Q: What surface does this nanobody cover on its target, a DUF5615 domain-containing protein from Thermococcus?

The target is: MRYLLDENIPFSLYKELQKKYDVRRVQEIRRGLPDGEVLRIARKEERILVTLDKDFARLQLASRKVTVVLIDIHPPTPWKVTELFVNNIKIVEENLGKLILMREDKVIVL

The starting nanobody is: QVQLQESGGGLVQAGGSLRLSCAASGSVSSDAAMGWYRQAPGKQREFVAISVEGFIMYAGSVKGRFTISRDNAKNTVYLQMNSLEPEDTAVYYCNVFQNNDDYWGQGTQVTVSA

The predicted pose of the binder on its target:
């Protein structure tokens, strides 16, 4: 599995994923990429996009072409974000092409 | 099984408002996604709005004009459509997604005249 991490995703999640997976960060490609371009890269490189930004959920629902994980917890502290994603990564890998909402107490696949 | 009953469509002048309703019967999970899609003649069906457990999202073209709401006691989802434009003319479909299954209503026609 290959991942693309949006600019606001904590570095701790990047380090955890890097242990087993091919992971890129958007800021390492170019800072300030438009959302449409981020999705285009994720699609081209067959990467699962991980984001805190609800705009990517809207774009995923409109196009249905990229797997998007929206981490929807408040506050999105680095250890909570990392723990939530790592504990539920199997659900993500079983639901490619969908929108996956990760909340503190539940994961919702759309 | 889930059965969907849509209502509230019709003909309205530009700038007007309509309220669509969709009542779901059968077993609807508390974590079901309920939403609205639309299809204009000759076009692909497009996303309009979705509601799941307090997560609400709109298509960019309707944000600020349309409001989705849900009455959990009635298993009913609504779409309040304000400031309607001719480009909103379409068949509007209610959708329920739960347990990896999609359920669709038959659609209700919305026509917005100039």
């Amino acid at each position: 599995m290959r991942y693309l991490l949006d600019e606001n995703i904590p570095f701790s999640l990047y380090k955890e994923l890097q242990k087993k997976y091919d992971v890129r960060r958007v800021q390492e490609i170019r800072r300030g990429l438009p959302d449409g371009e981020v999705l285009r890269i994720a699609r081209k490189e067959e990467r699962i996009l991980v984001t805190l930004d609800k705009d990517f959920a809207r774009l995923q629902l409109a196009s249905r072409k990229v797997t998007v994980v929206l981490i929807d917890i408040h506050p999105p502290t680095p250890w909570k974000v990392t723990e939530l994603f790592v504990n539920n990564i199997k659900i993500v890998e079983e639901n490619l092409g969908k929108l996956i909402l990760m909340r503190e107490d539940k994961v919702i696949v759309l | 099984q889930v059965q969907l009953q849509e209502s509230g469509g019709g003909l309205v002048q530009a700038g007007g408002s309509l309220r669509l309703s969709c009542a779901a019967s059968g077993s609807v999970s508390s974590d079901a996604a309920m939403g609205w899609y639309r299809q204009a003649p000759g076009k692909q069906r497009e996303f309009v709005a979705i509601s799941v457990e307090g997560f609400i999202m709109y298509a960019g073209s309707v944000k600020g004009r349309f409001t989705i709401s849900r009455d959990n006691a009635k298993n009913t989802v609504y779409l309040q459509m304000n400031s309607l434009e001719p480009e909103d003319t379409a068949v509007y479909y209610c959708n329920v997604f739960q347990n990896n299954d999609d359920y669709w209503g038959q659609g209700t026609q919305v026509t917005v005249s100039a």

A: It covers a helix and neighbouring strands, where hydrophobic side chains lie among lysines and arginines. The target's helix contributes K54, A57, R58, L61 and A62, its strands L70, L101, R103, K106, I108, V109 and L110, and its loops R64 and K98. Numbering is sequential along each chain, with no antibody scheme. All structures and binding outcomes here are computed rather than measured.

Q: The binder's D31, in CDR1, forms a salt bridge with the target's K106. Would D31->N improve on the starting design?

A: No, the prediction is a lateral change. The neutral asparagine has no steady target contact, which suggests that this salt bridge contributes little.

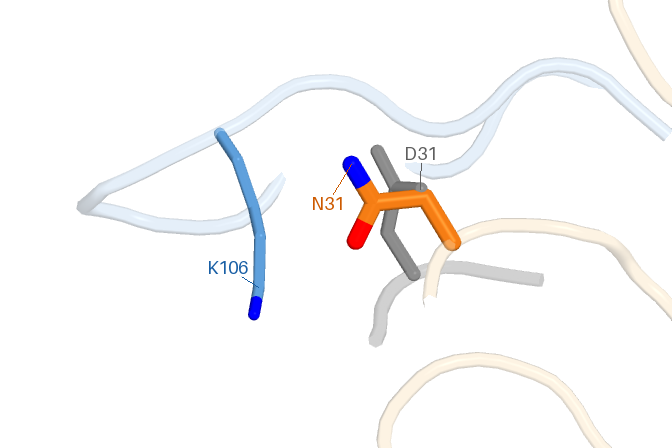
D31->N beside target K106, with the old side chain gray, the new one orange and target residues blue. Only one of the repeated predictions is pictured each time, with dashes for its possible hydrogen bonds; a bond that most other predictions lack is treated as absent in the text.

Q: N100, in CDR3, hydrogen-bonds to the target's K98. How does N100->Y compare with the running best?

A: It matches it closely in predicted affinity, so the starting design stays. Tyrosine gives up the bond and lies against the target's N95 and V109, perhaps an even trade.

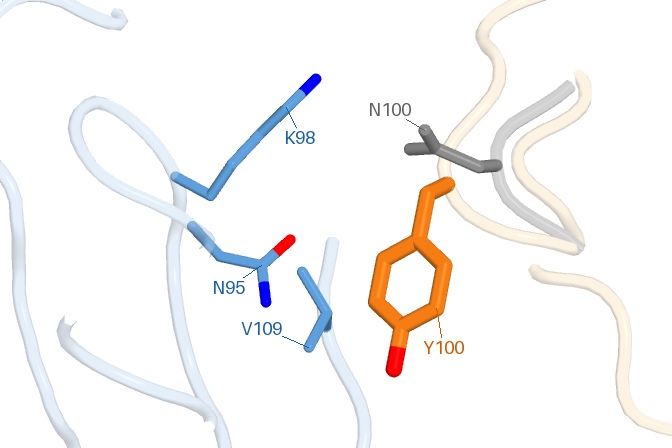
N100->Y with target N95, K98 and V109.

Q: Y58, in CDR2, only grazes the target's R58. What happens to binding with Y58->F?

A: Predicted binding increases, and this design becomes the running best. Phenylalanine, which lacks the hydroxyl, is just as peripheral, so the contacts do not explain the gain.

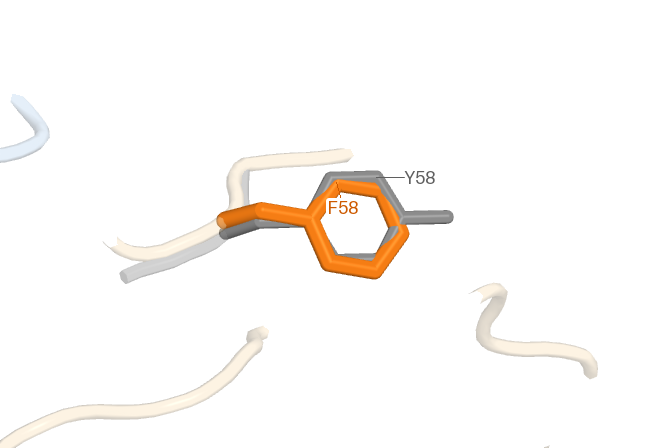
Y58->F, with no target residue close enough to draw.

Q: The binder's M57 rests on the target's K54 and R58, F97 on its K98, V109 and L110, and N100 bonds to its K98. Would M57->L + F97->I + N100->G be an improvement?

A: Yes, a large predicted improvement, and all three replacements carry forward. L57 adds the target's A57, I97 keeps only L110, and G100 reaches K98 through a backbone hydrogen bond. Elsewhere, the binder's Y37 bonds to the backbone of target L61, and its D102 forms a salt bridge with target R64. Smaller CDR3 residues may let the nanobody settle better, but no single replacement can take the credit.

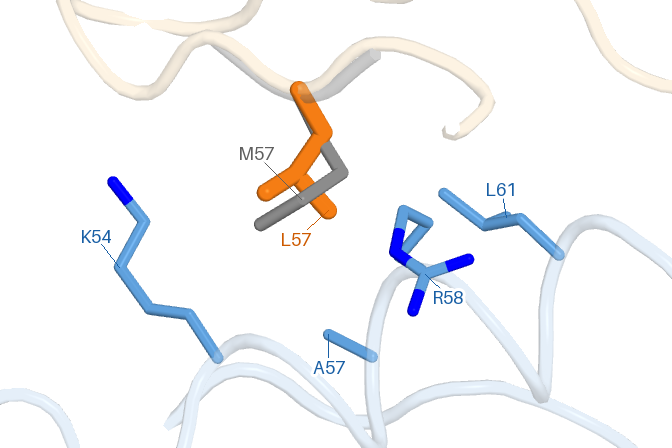
M57->L with target K54, A57, R58 and L61.

Q: The binder's L57 now lies against the target's K54, A57 and R58. How does L57->D compare?

A: It falls far short of the running best in predicted affinity. Aspartate makes a salt bridge with target R58 but leaves K54 and A57, while the binder's F55 loses target L70 and L101. Charge pairing apparently cannot make up for the lost nonpolar contact.

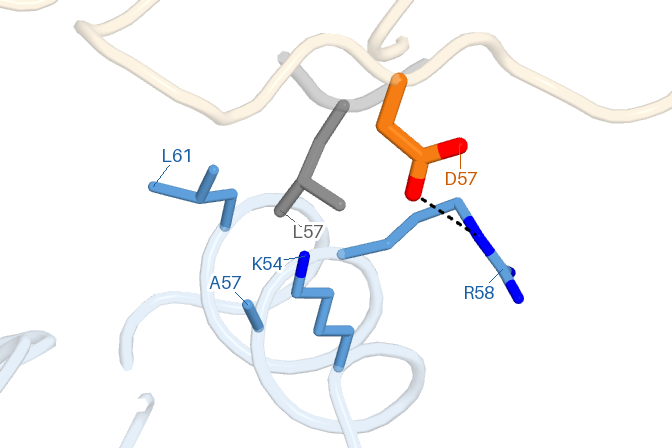
L57->D with target K54, A57, R58 and L61.

Q: A33, in CDR1, just brushes the target's L110. What does A33->G do to binding?

A: Modelled binding increases, and the replacement is kept. Glycine still hardly meets L110, but the binder's G100 gains a backbone-to-backbone hydrogen bond with target V109. Removing the methyl group may help CDR3 approach that strand.

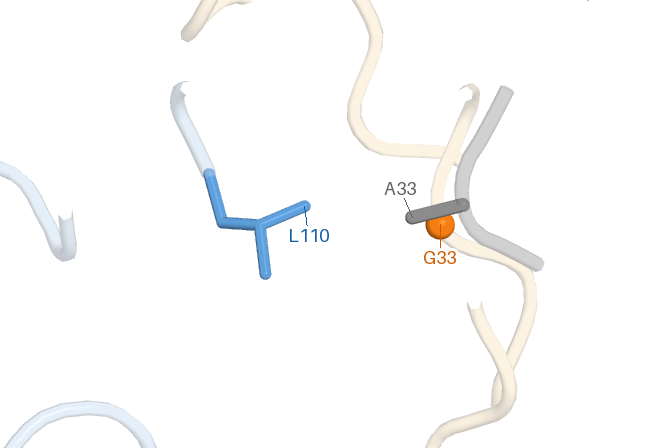
A33->G beside target L110.

Q: In this running best, L57 touches the target's K54 and A57. Would swapping in L57->W improve it?

A: No, it is predicted to be a lateral change, and leucine stays. Tryptophan bonds to the backbone of target K54 and spreads over A57, R58, L61 and L70. The binder's F47, I50 and V52 lose some contact, possibly cancelling the benefit.

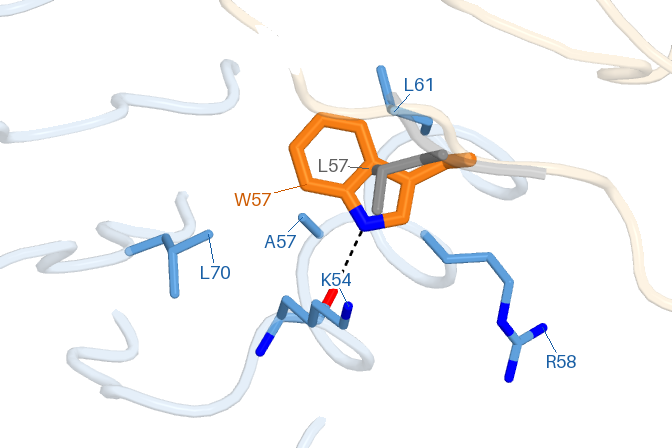
L57->W with target K54, A57, R58, L61 and L70.

Q: The binder's I97 sits against the target's L110. How does restoring phenylalanine, I97->F, compare with the running best?

A: Its predicted affinity falls far short. The ring reaches target K98 and V109 as well as L110, but the backbone bond between binder G100 and target V109 disappears. The extra bulk probably holds CDR3 off the strand, so touching more residues need not mean fitting better.

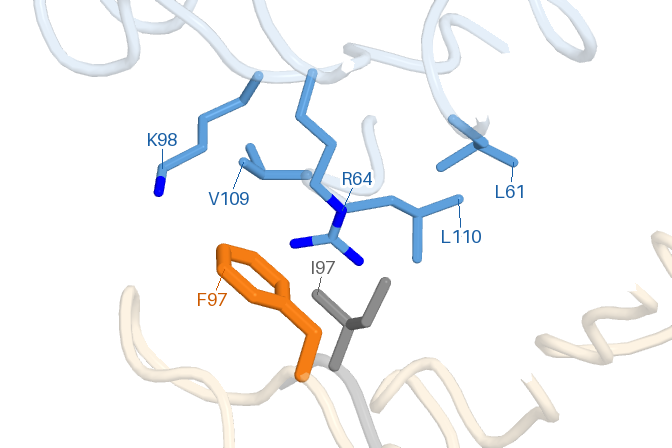
I97->F with target L61, R64, K98, V109 and L110.

Q: The binder's G33 skims the target's L110, I97 rests on it, and G100 makes backbone bonds with target K98 and V109. What happens with G33->A + I97->F + G100->S?

A: Computed binding decreases sharply. A33 and F97 meet L110 much as their predecessors do, but S100 has no steady contact, and the binder's N95 loses its hydrogen bond to target R64. Since I97->F is so costly alone, the other replacements' share is unclear.

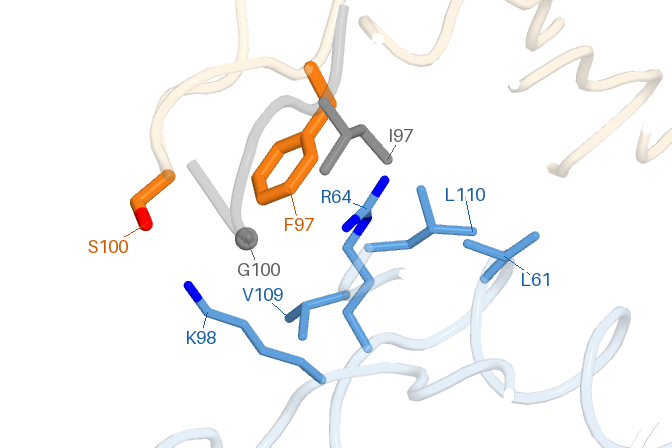
I97->F + G100->S with target L61, R64, K98, V109 and L110.

Q: Would L57->N, where leucine meets the target's K54 and A57, improve the running best?

A: No, it is a predicted setback. Asparagine bonds to the backbone of target K54 and touches R58, but gives up A57. Tryptophan makes that bond too without a penalty, so the likely shortfall is hydrophobic surface.

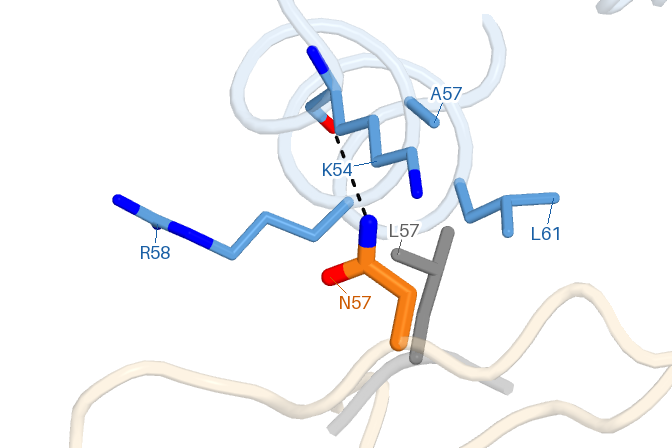
L57->N with target K54, A57, R58 and L61.

Q: How does I97->Q compare, given that isoleucine leans on the target's L110?

A: It falls short of the running best in the predictions. Glutamine still reaches L110, but the binder's Y37 and N95 lose their bonds to target R64, and its I50 leaves target L61. A compact, nonpolar side chain here may support the surrounding interface.

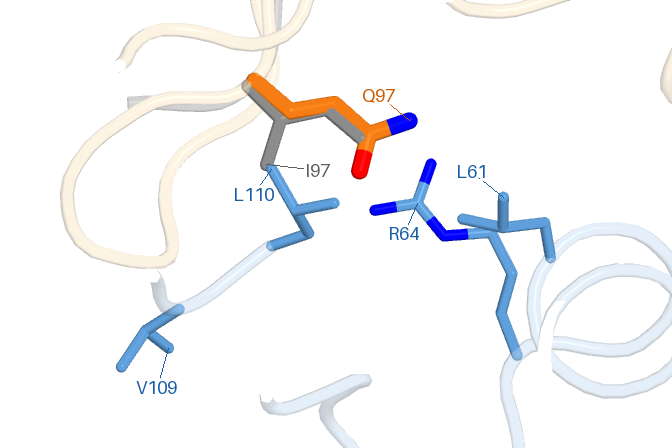
I97->Q with target L61, R64, V109 and L110.

Q: N99, in CDR3, has only a glancing contact with the target's V109. What happens with N99->L?

A: Predicted binding stays put, and asparagine remains. Leucine only skirts target K98 and V109, probably burying too little surface to matter.

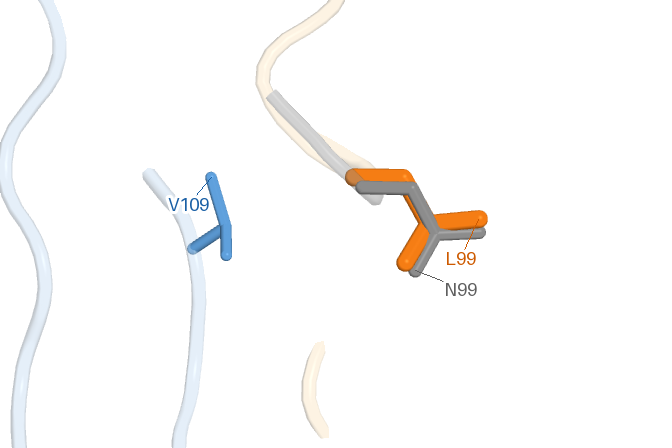
N99->L beside target V109.

Q: The binder's G100 has backbone bonds with the target's K98 and V109. Would G100->Q be an improvement?

A: No, the computed result is a setback. Glutamine keeps the K98 bond and both touches and hydrogen-bonds to the target's N95, but the V109 bond goes, as does the bond from the binder's own N95 to target R64. Glycine may allow a backbone shape that suits the strand.

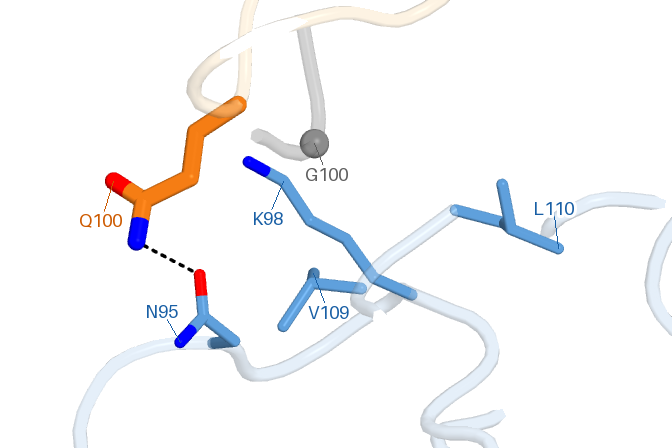
G100->Q with target N95, K98, V109 and L110.

Q: The binder's I97 meets target L110, G100 bonds to target K98 and V109, and D101 has no steady contact. How does I97->F + G100->S + D101->R compare?

A: It falls short in predicted affinity. F97 touches target K98, V109 and L110, S100 loses the backbone bonds and merely grazes target N95, and R101 finds no stable partner. This fits a preference for isoleucine and glycine, though the effects are not separated here.

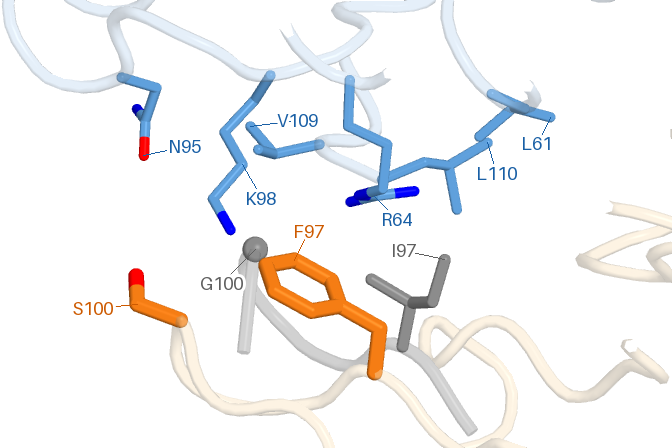
I97->F + G100->S with target L61, R64, N95, K98, V109 and L110.

Q: The binder's V28 makes no lasting contact, L57 touches target K54 and A57, and F58 brushes target R58. What happens with V28->I + L57->I + F58->Y?

A: Modelled binding is about unchanged, so none is kept. I28 and Y58 remain peripheral, while I57 lies against target A57 and R58. Isoleucine seems a reasonable stand-in for leucine, although opposing effects could be hidden in the combination.

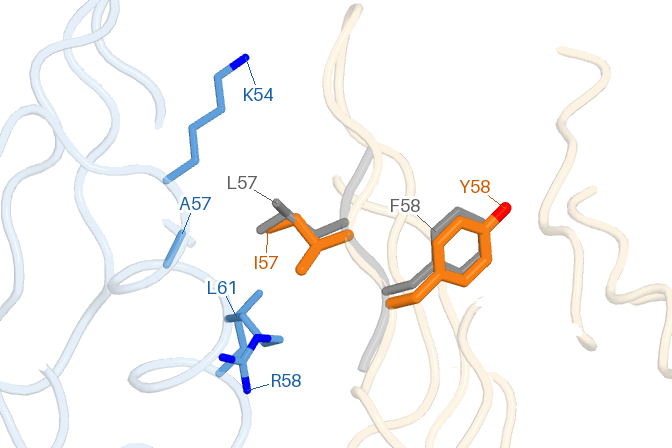
L57->I + F58->Y with target K54, A57, R58 and L61.

Q: With G33 now in the binder and L57 against the target's K54 and A57, would L57->D improve the running best?

A: No, it is again a large predicted setback. Aspartate touches target R58, this time without a salt bridge, and the binder's F55 again loses target L70 and L101. Despite the positive charges nearby, this spot appears to favor a hydrophobic residue.

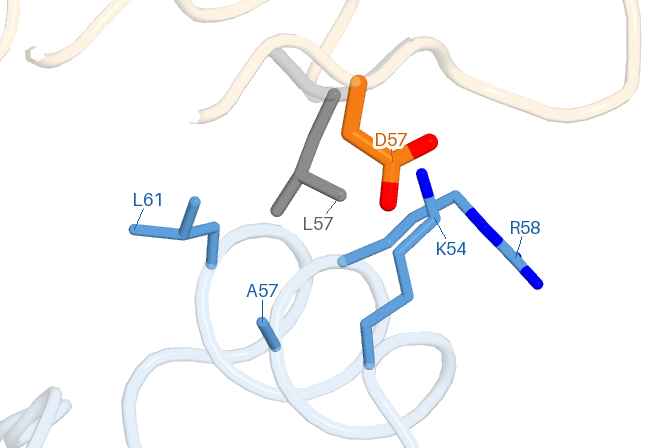
L57->D with target K54, A57, R58 and L61.

Q: The binder's F58 scarcely reaches the target's R58. How does F58->Q compare?

A: Its predicted affinity closely matches the running best, which keeps phenylalanine. Glutamine's contact is equally slight, so an aromatic ring seems unnecessary here.

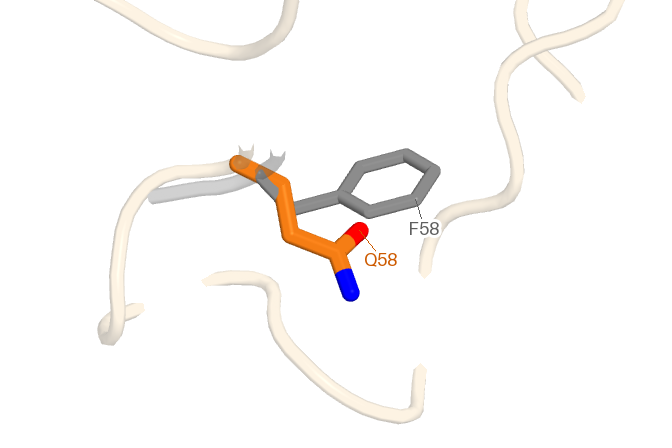
F58->Q, with no target residue close enough to draw.

Q: The binder's L57 meets target K54 and A57, I97 meets target L110, and N99 skims target V109. What happens with L57->Y + I97->T + N99->D?

A: Predicted binding decreases greatly. Y57 covers target A57, R58 and L61, T97 keeps L110, and D99 still only skims V109. The binder's F55 trades target L70 and L101 for R103. Losing those leucines, as in the L57->D designs, may matter, as may a polar residue at binder position 97, but the cause is not isolated.

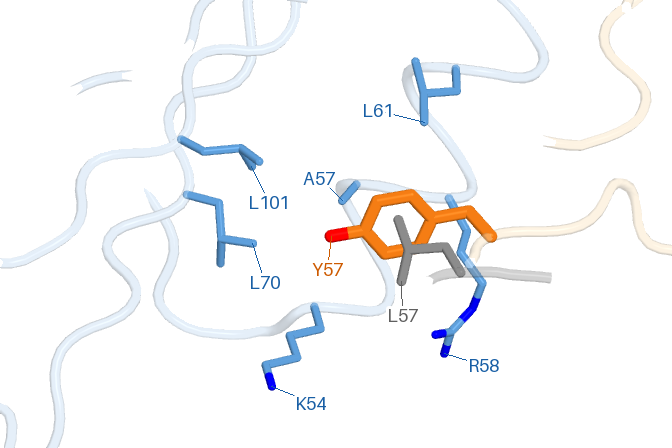
L57->Y with target K54, A57, R58, L61, L70 and L101.

Q: F55, in CDR2, nestles against the target's K54, L70 and L101. Would F55->L improve the running best?

A: Yes, it is a predicted improvement, and it is kept. Leucine holds K54 and L101 without L70, and the binder's N99 gains a backbone-to-backbone bond with target V109. The smaller side chain may let CDR3 seat better, and contact with L70 appears dispensable.

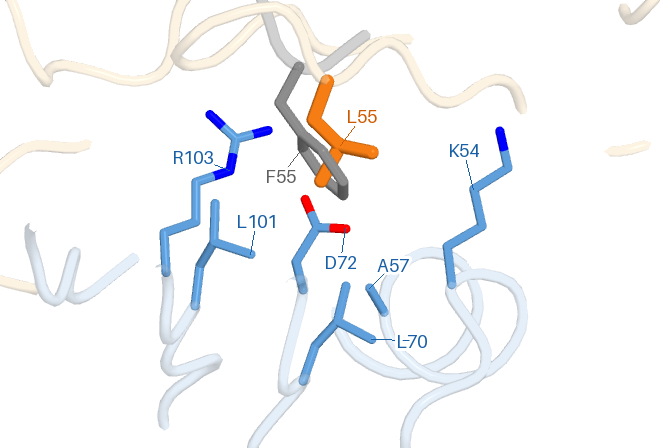
F55->L with target K54, A57, L70, D72, L101 and R103.

Q: Which design is best overall?

A: The one carrying A33->G + F55->L + M57->L + Y58->F + F97->I + N100->G. It is predicted to bind far better than the start, with a confidently modelled interface.

Its sequence is: QVQLQESGGGLVQAGGSLRLSCAASGSVSSDAGMGWYRQAPGKQREFVAISVEGLILFAGSVKGRFTISRDNAKNTVYLQMNSLEPEDTAVYYCNVIQNGDDYWGQGTQVTVSA

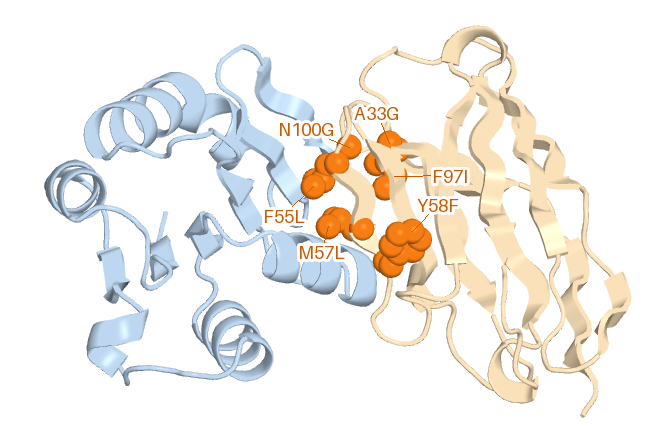
The final complex, with the target pale blue, the binder pale orange and side chains that differ from the start as orange spheres.

Q: What does this target want from a binder?

A: The predictions favor well-fitted hydrophobic side chains and a CDR3 backbone that pairs with the target's V109. In CDR2, that means leucine at 55, against target K54 and L101, and a hydrophobic residue at 57, against the helix, where leucine serves and tryptophan is tolerated. In CDR3, they favor isoleucine at 97, on target L110, and glycine at 100, along with glycine at 33 in CDR1.

Around these, the binder's F47, I50 and V52 cover target L61, A62, I108 and L110. Its Y37, N95 and D102 engage target R64, and its E53 pairs with target K106, though none of these binder positions is varied. Binder positions 31, 58 and 99 accept some change.

The predictions argue against aspartate or asparagine at binder position 57, phenylalanine or glutamine at 97, and glutamine in place of glycine at 100. An added salt bridge or hydrogen bond is not expected to pay when it costs hydrophobic fit or backbone pairing.